# Tuning a minibinder against a Mycoplasma DUF1934 protein

The target is a DUF1934 domain-containing protein from Mycoplasma, possibly a single domain of a larger chain.

Target sequence: MSKKITFVSNINHNGDTQEISFEAAVEITTYEGFTVYEFKEPNMNVMNRIEIAPEYANIFAGPSTINLELNKTIAIQYETPQGILLLDSYLEEMDCTDENNVKFQYTLSQQDQIVGRYNITLKIEG

The site is a surface of beta strands and neighboring loops that mixes nonpolar and polar side chains. The binder is a helical protein of 78 residues.

Starting binder sequence: NAEEERRKLREELLEAYFELAEVAEEAGNYEAAYPLANEALAYLAAGPGGNEEVDKFMRKLLKRMRKQIKKLREELEQ

This is the structural model for those sequences.
Amino acid sequence: MSKKITFVSNINHNGDTQEISFEAAVEITTYEGFTVYEFKEPNMNVMNRIEIAPEYANIFAGPSTINLELNKTIAIQYETPQGILLLDSYLEEMDCTDENNVKFQYTLSQQDQIVGRYNITLKIEG
Amino acid sequence: NAEEERRKLREELLEAYFELAEVAEEAGNYEAAYPLANEALAYLAAGPGGNEEVDKFMRKLLKRMRKQIKKLREELEQ
């Protein structure tokens, strides 16, 4: 039958932690060396695409894009309907040896200050 | 409904983020704005999800940001 993704994000800001989690129907494909997870986020009804590779990840949520490269700071433009946010991303860890159990950790920074640290788990069932 | 309200809440937070940054720059008082703006940005950029607990947190944050915007505008008026 259809596959299900369980998405968990643990968001850390200045020692305060929040967790976002949800389940959704997922389509999984391969594109240019990425494993691609496509699903509709159920609380905001926005299409999401997460591309995973050993040293890269790309997160697309509606108009917004976060590009990640392992152990490298890259500049990204996080688009919103109200404007563009200029951020630096840094992928700290990536474990994608099992396409059904992906874990990665990244930071977003602005003007050399860490805004948040995000721990992401993707679990696939079905 | 909850989906529409959640989307509007995120839009209001983004508007407050940009307004707070603008007013703080005009007032020359980034110290008063920067912590709130960074906190808002952390949750706005959290990726593809939301839930009721984060919504409550975001509503409280929006209220704090609007208070700070008002204070900074009052500084500009003196």

All structures and binding effects described here come from computation, not experiment. Each mutant is made from the best design so far and compared with it, and every replacement is in the binder.

## Arg10 to Ile and Pro48 to Lys

Arg10, in helix 1, rests against target Met44, while the loop residue Pro48 touches target Ala61. Replacing them with Ile and Lys sends computed binding sharply down, and the mutant has no reliable placement on the target. Exchanging a rigid ring for a flexible, charged chain may unsettle the loop, but either replacement could be responsible.

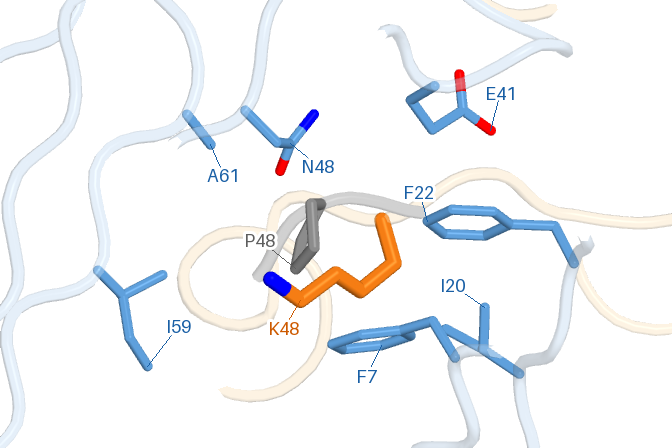
Pro48 to Lys near target Phe7, Phe22, Ile59 and Ala61, with the old side chain gray, the new one orange and target residues blue. In every panel, a dashed line is a polar contact in that particular model; a bond that most other predictions lack is treated as absent in the text.

## Ala42 to Asn

Ala42, in helix 2, sits against target His13 and Val115, and its backbone hydrogen-bonds to target Tyr118. Asn is predicted to be very harmful, leaving no dependable model of the complex. A larger, polar group probably fits poorly where the helix comes so close.

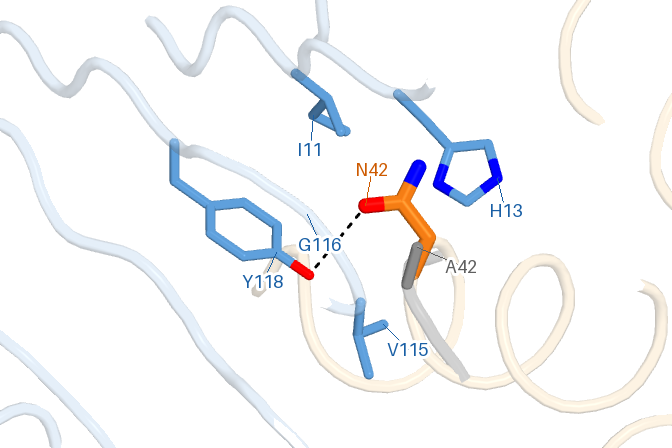
Ala42 to Asn among target Ile11, His13, Val115 and Tyr118.

## Ala42 to Val

The same alanine, beside target His13 and Val115, now becomes Val. Predicted binding is reduced, and the binder's position is again uncertain. Since Val is nonpolar, this suggests that space is limited here as well.

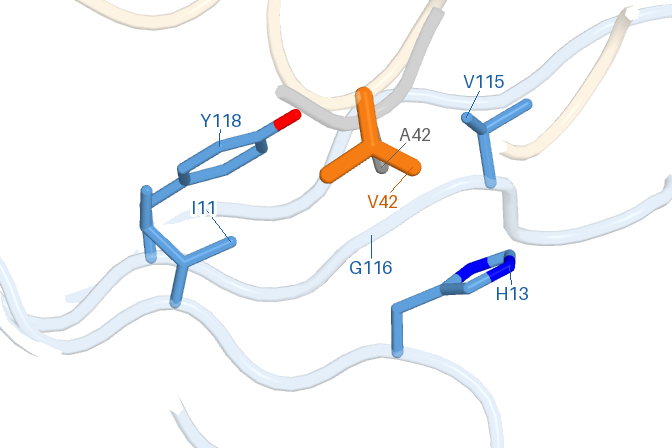
Ala42 to Val beside target His13, Val115 and Tyr118.

## Leu14 to Asp and Asn38 to Ile

Leu14, in helix 1, lies on target Thr80 and Gln82. Asn38, in helix 2, only grazes target His13, Gln110 and Val115. With Asp and Ile in their places, predicted binding is essentially unchanged, and the pair is not adopted.

Asp14 keeps leucine's partners and hydrogen-bonds to target Thr80 and the Gln82 backbone, while Ile38 settles against target His13 and Val115. The cost of shielding a charge from water may offset these gains.

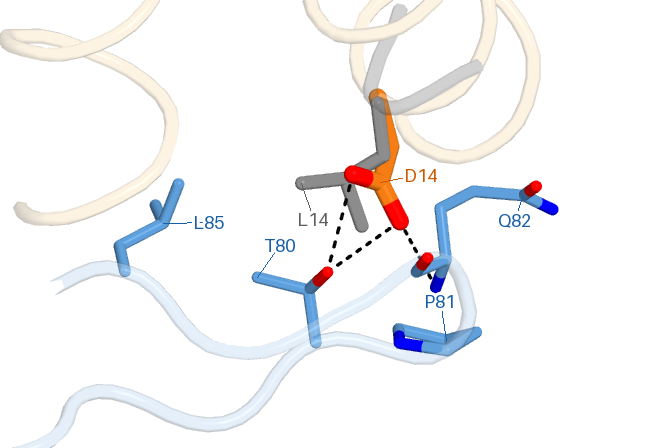
Leu14 to Asp next to target Thr80, Pro81, Gln82 and Leu85.

## Glu39 to Lys

Glu39, in helix 2, leans on target His13. Reversing its charge with Lys is predicted to improve binding greatly, making this the best design so far.

Lys39 keeps that contact and forms a salt bridge with target Asp16. Binder Asn38 also now touches and hydrogen-bonds to target His13. The likely explanation is that attraction replaces repulsion between neighboring acidic groups.

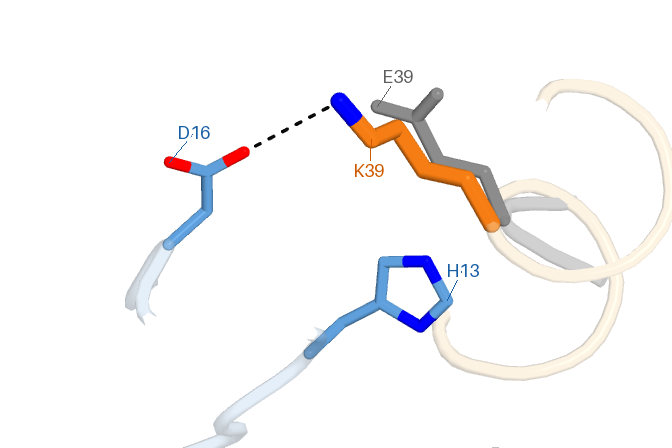
Glu39 to Lys with target His13 and Asp16.

## Ala45 to Pro and Phe57 to Ala

Ala45, at the end of helix 2, contacts target Tyr78, and Phe57, in helix 3, brushes target Gln18. Pro and Ala at these positions are expected to hurt badly, and no convincing complex emerges. Proline could distort the helix end and losing the phenyl ring could leave a gap, but the effects cannot be separated.

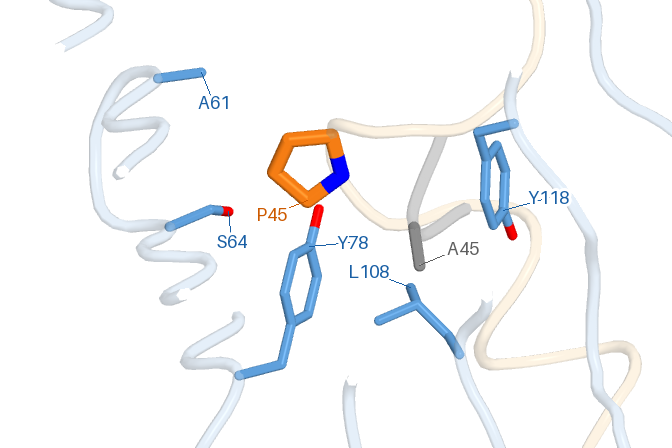
Ala45 to Pro, overlaid on the earlier design's pose, near target Tyr78, Leu108 and Tyr118.

## Leu14 to Ala

Leu14, which covers target Thr80 and Gln82, is trimmed to Ala. Computed binding drops steeply, with no trustworthy docking arrangement. Alanine is probably too short to maintain contacts that both Leu and the similarly shaped Asp can make.

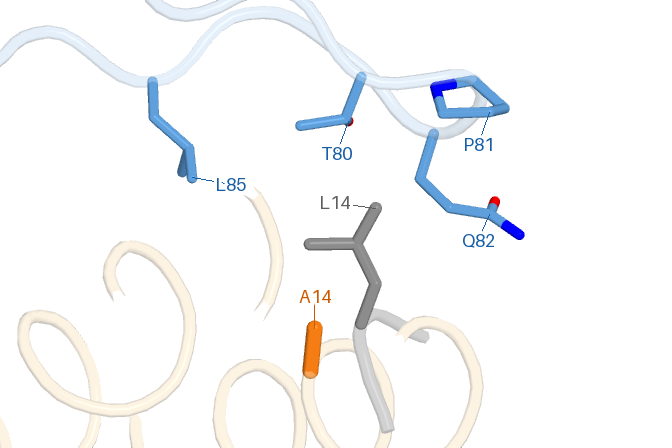
Leu14 to Ala, overlaid on the earlier design's pose, beside target Thr80 and Gln82.

## Phe18 to His and Tyr43 to Ile

Phe18, in helix 1, lies across target Gln82, Gly83 and Leu85. Tyr43, in helix 2, meets target Ile11 and Gln18. With His and Ile substituted, predicted binding is improved, and both replacements join Lys39 in the best design so far.

His18 hydrogen-bonds to target Thr80 and Gln82 while still touching Leu85, and Ile43 keeps tyrosine's partners. Binder Arg6 and Lys39 gain hydrogen bonds to the target backbone at Asn43 and Asn14, respectively, and binder Asn38 shifts from target His13 to Gln113. A polar ring plausibly suits this partly polar patch, though neither replacement can be credited alone.

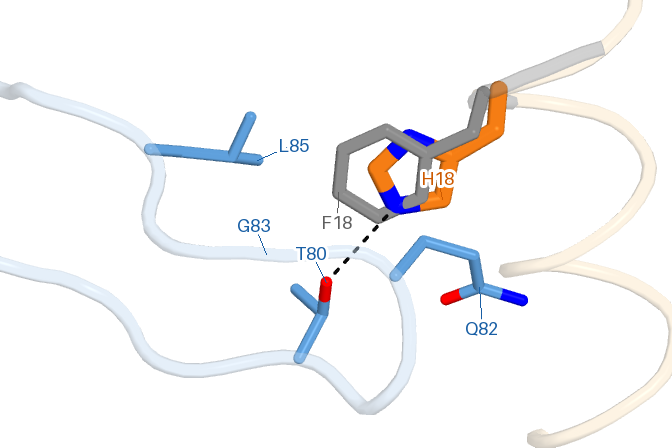
Phe18 to His against target Thr80, Gln82, Gly83 and Leu85.

## Arg6 to Lys and Glu53 to Met

Arg6, in helix 1, hydrogen-bonds to the backbone of target Asn43 and rests on target Met44. Glu53, in helix 3, hardly reaches target Gln18. Changing them to Lys and Met is predicted to impair binding severely, and the binder finds no well-defined position. Lysine keeps the charge but may not reproduce arginine's reach and hydrogen bonding. Met53 could also be at fault.

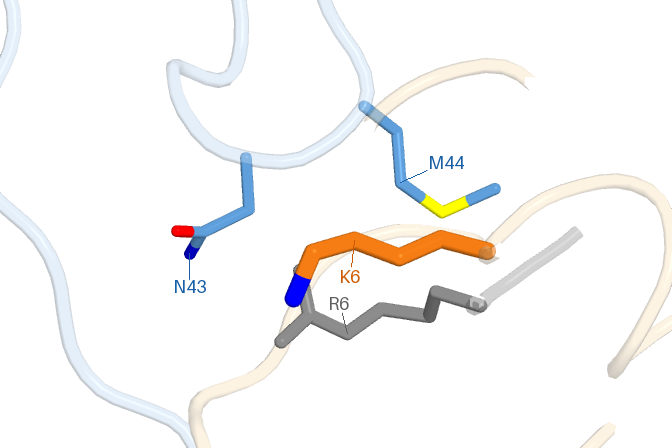
Arg6 to Lys by target Asn43 and Met44.

## Tyr34 to Arg and Ala45 to Val

In helix 2, Tyr34 touches target Gln113 and Ala45 touches target Tyr78. When they become Arg and Val, computed binding goes down.

Val45 extends its contacts to target Leu87 and Leu108, but Arg34 scarcely meets target Gln113. Hydrogen bonds disappear between binder Arg7, His18 and Asn38 and, respectively, the target's Met44 backbone, Thr80 and Gln113. Extra nonpolar contact apparently does not make up for these losses.

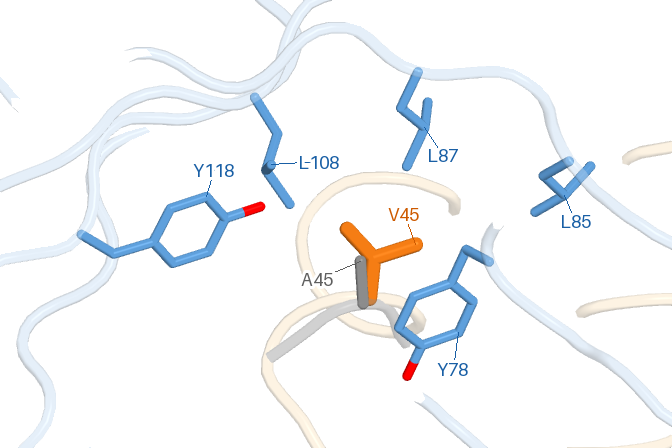
Ala45 to Val among target Tyr78, Leu85, Leu87 and Leu108.

## Leu14 to Ser and Phe57 to Ala

Leu14 now rests on target Thr80, and Phe57 on target His13, Asp16 and Gln18. Shrinking them to Ser and Ala is predicted to be highly harmful and yields no credible pose. Shortening Leu14 was already costly in the predictions, so the share due to Phe57 is unknown.

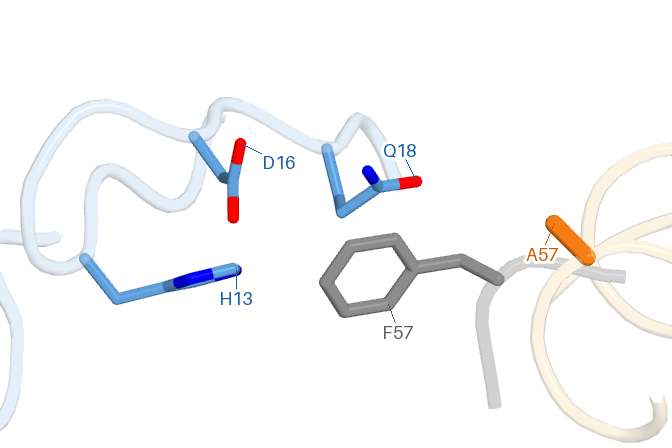
Phe57 to Ala, overlaid on the earlier design's pose, near target His13, Asp16 and Gln18.

## Tyr34 to Leu

Tyr34, in contact with target Gln113, is exchanged for Leu. Predicted binding is greatly reduced, and the complex cannot be modelled with confidence. So modest a contact hardly explains this, and the aromatic ring may also support the binder's own fold.

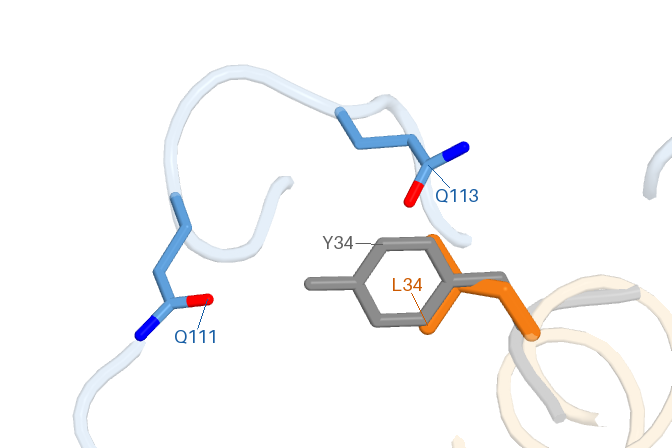
Tyr34 to Leu, overlaid on the earlier design's pose, near target Gln111 and Gln113.

## Gly50 to Ala

Gly50, in the loop after helix 2, hydrogen-bonds through its backbone to target Asn43. Ala is predicted to be helpful and is carried into the best design so far.

Ala50 preserves that bond and adds contact with target Met44, although binder Asn38 loses its hydrogen bond to target Gln113. The methyl group probably supplies useful nonpolar contact and may stiffen the loop.

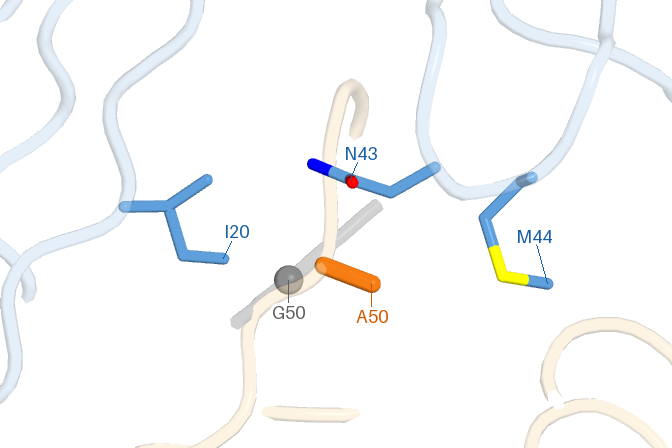
Gly50 to Ala near target Ile20, Asn43 and Met44.

## Asn38 to Leu

Asn38 makes only glancing contact with target Gln113 and Val115. With Leu here, computed binding falls a long way.

Leu38 merely skims target Gln110, Ile114 and Val115. These contacts do not account for the drop, particularly since Ile appeared tolerated here alongside Asp14.

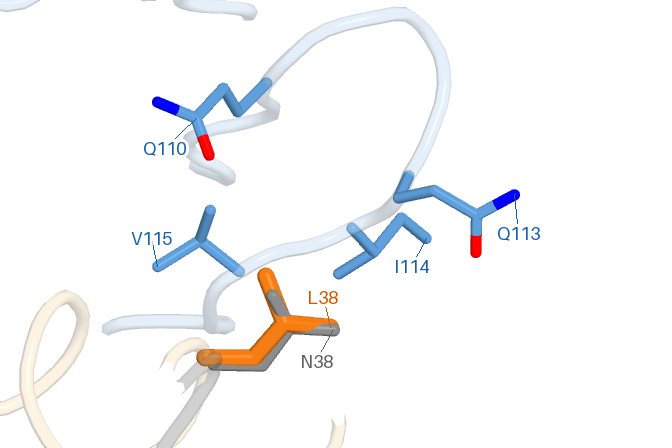
Asn38 to Leu near target Gln110, Gln113, Ile114 and Val115.

## Glu3 to Ile

Glu3, at the start of helix 1, touches target Asn45. Ile is predicted to be harmless but brings no clear gain, so Glu stays.

Ile3 contacts both target Met44 and Asn45, and binder Val54 picks up target Gln18. This end of the helix may be too exposed for added nonpolar contact to matter much.

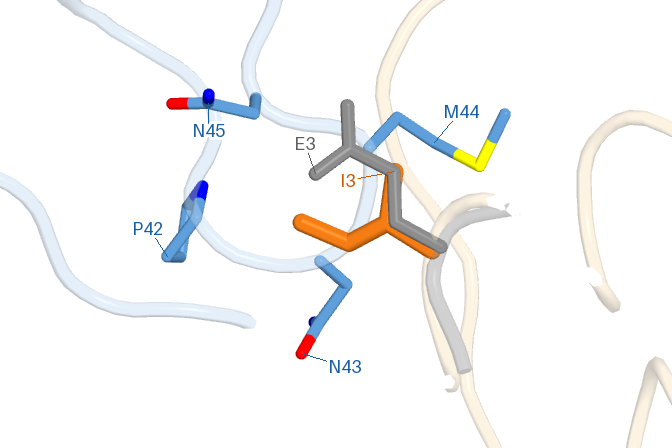
Glu3 to Ile alongside target Asn43, Met44 and Asn45.

## Tyr34 to Arg

Tyr34, by now only lightly touching target Gln113, becomes Arg with no accompanying replacement. This is expected to hurt binding considerably.

Arg34 does lie against target Gln113, while binder Pro48 loses target Ile59. The local contacts offer little explanation, but as with Leu, the result fits a structural role for the tyrosine ring.

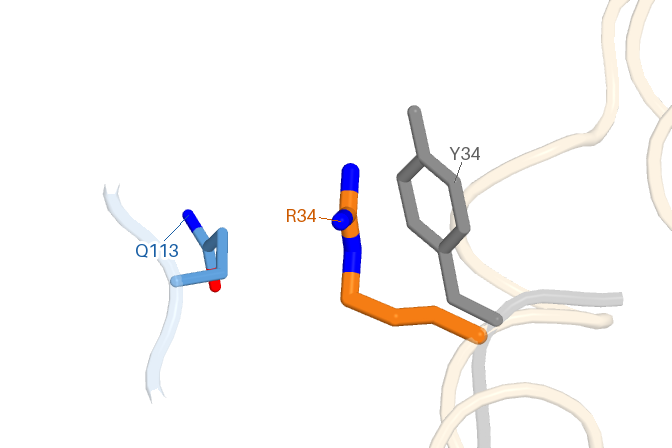
Tyr34 to Arg next to target Gln113.

## Ala42 to Ser and Phe57 to Val

Ala42 nestles against target His13 and Val115, and Phe57 against target His13 and Gln18. Ser and Val together are predicted to impair binding heavily.

Ser42 retains the backbone hydrogen bond to target Tyr118, but both new residues lose target His13. Binder Ile43 leaves target Ile11 and Gln18, and binder Arg6 loses its bond to the target Asn43 backbone. The interface seems to loosen, whether from serine's polarity, the missing ring or both.

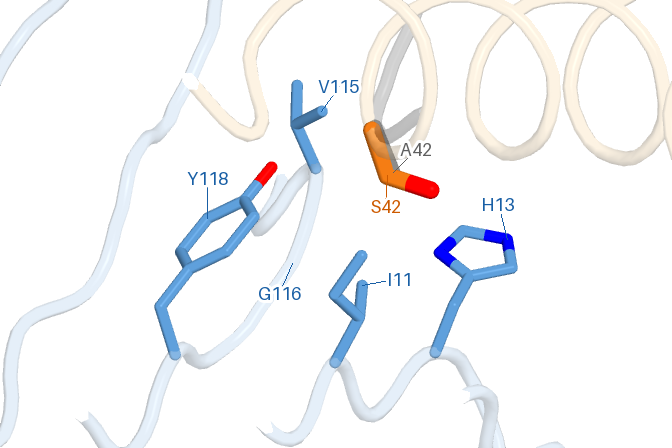
Ala42 to Ser among target Ile11, His13, Val115 and Tyr118.

## Ala21 to Arg

Ala21, in helix 1, has no consistent contact with the target. Lengthening it to Arg lowers computed binding substantially.

Arg21 hydrogen-bonds to target Gln110 and Gln111. However, binder Arg6 and Arg7 lose their bonds to the target backbone at Asn43 and Met44, and binder Pro48 trades target Phe7 for Val46. Accommodating the long side chain may shift the whole binder.

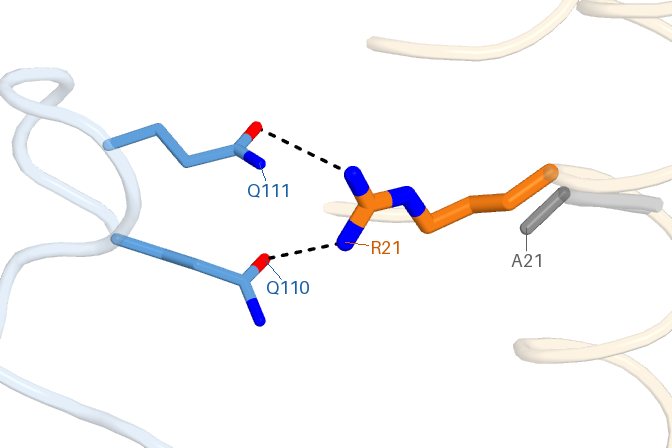
Ala21 to Arg with target Gln110 and Gln111.

## What the target asks of a binder

The best design overall carries Phe18 to His, Glu39 to Lys, Tyr43 to Ile and Gly50 to Ala. Its interface is modelled with confidence, and its predicted binding is far better than the starting design's.

Final binder sequence: NAEEERRKLREELLEAYHELAEVAEEAGNYEAAYPLANKALAILAAGPGANEEVDKFMRKLLKRMRKQIKKLREELEQ

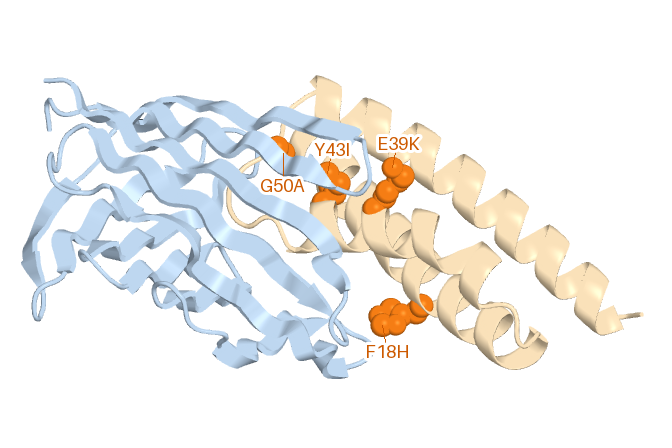
The final complex, with the target pale blue, the binder pale orange and side chains that differ from the start as orange spheres.

In helix 2, the predictions favor a positive charge at position 39, facing target Asp16, and a small nonpolar alanine at 42, against target His13 and Val115. They also favor keeping Tyr34 and Asn38, despite their slight contacts. In the following loop, Ala is preferred to Gly at 50, beside target Met44, while Pro48 sits among target Phe7, Phe22, Ile59 and Ala61.

In helix 1, position 14 appears to need enough length to reach target Thr80. His18, by target Gln82 and Leu85, is favored together with Ile43, by target Ile11 and Gln18. Binder Arg6, on the target's Asn43–Met44 loop, and Phe57, on target His13 and Gln18, look worth preserving, although neither was replaced alone.

The predictions argue against an acid at 39, a larger residue at 42, a short one at 14, Leu at 38, Arg at 21 and loss of the ring at 34. They favor new contacts that leave the existing interface largely intact.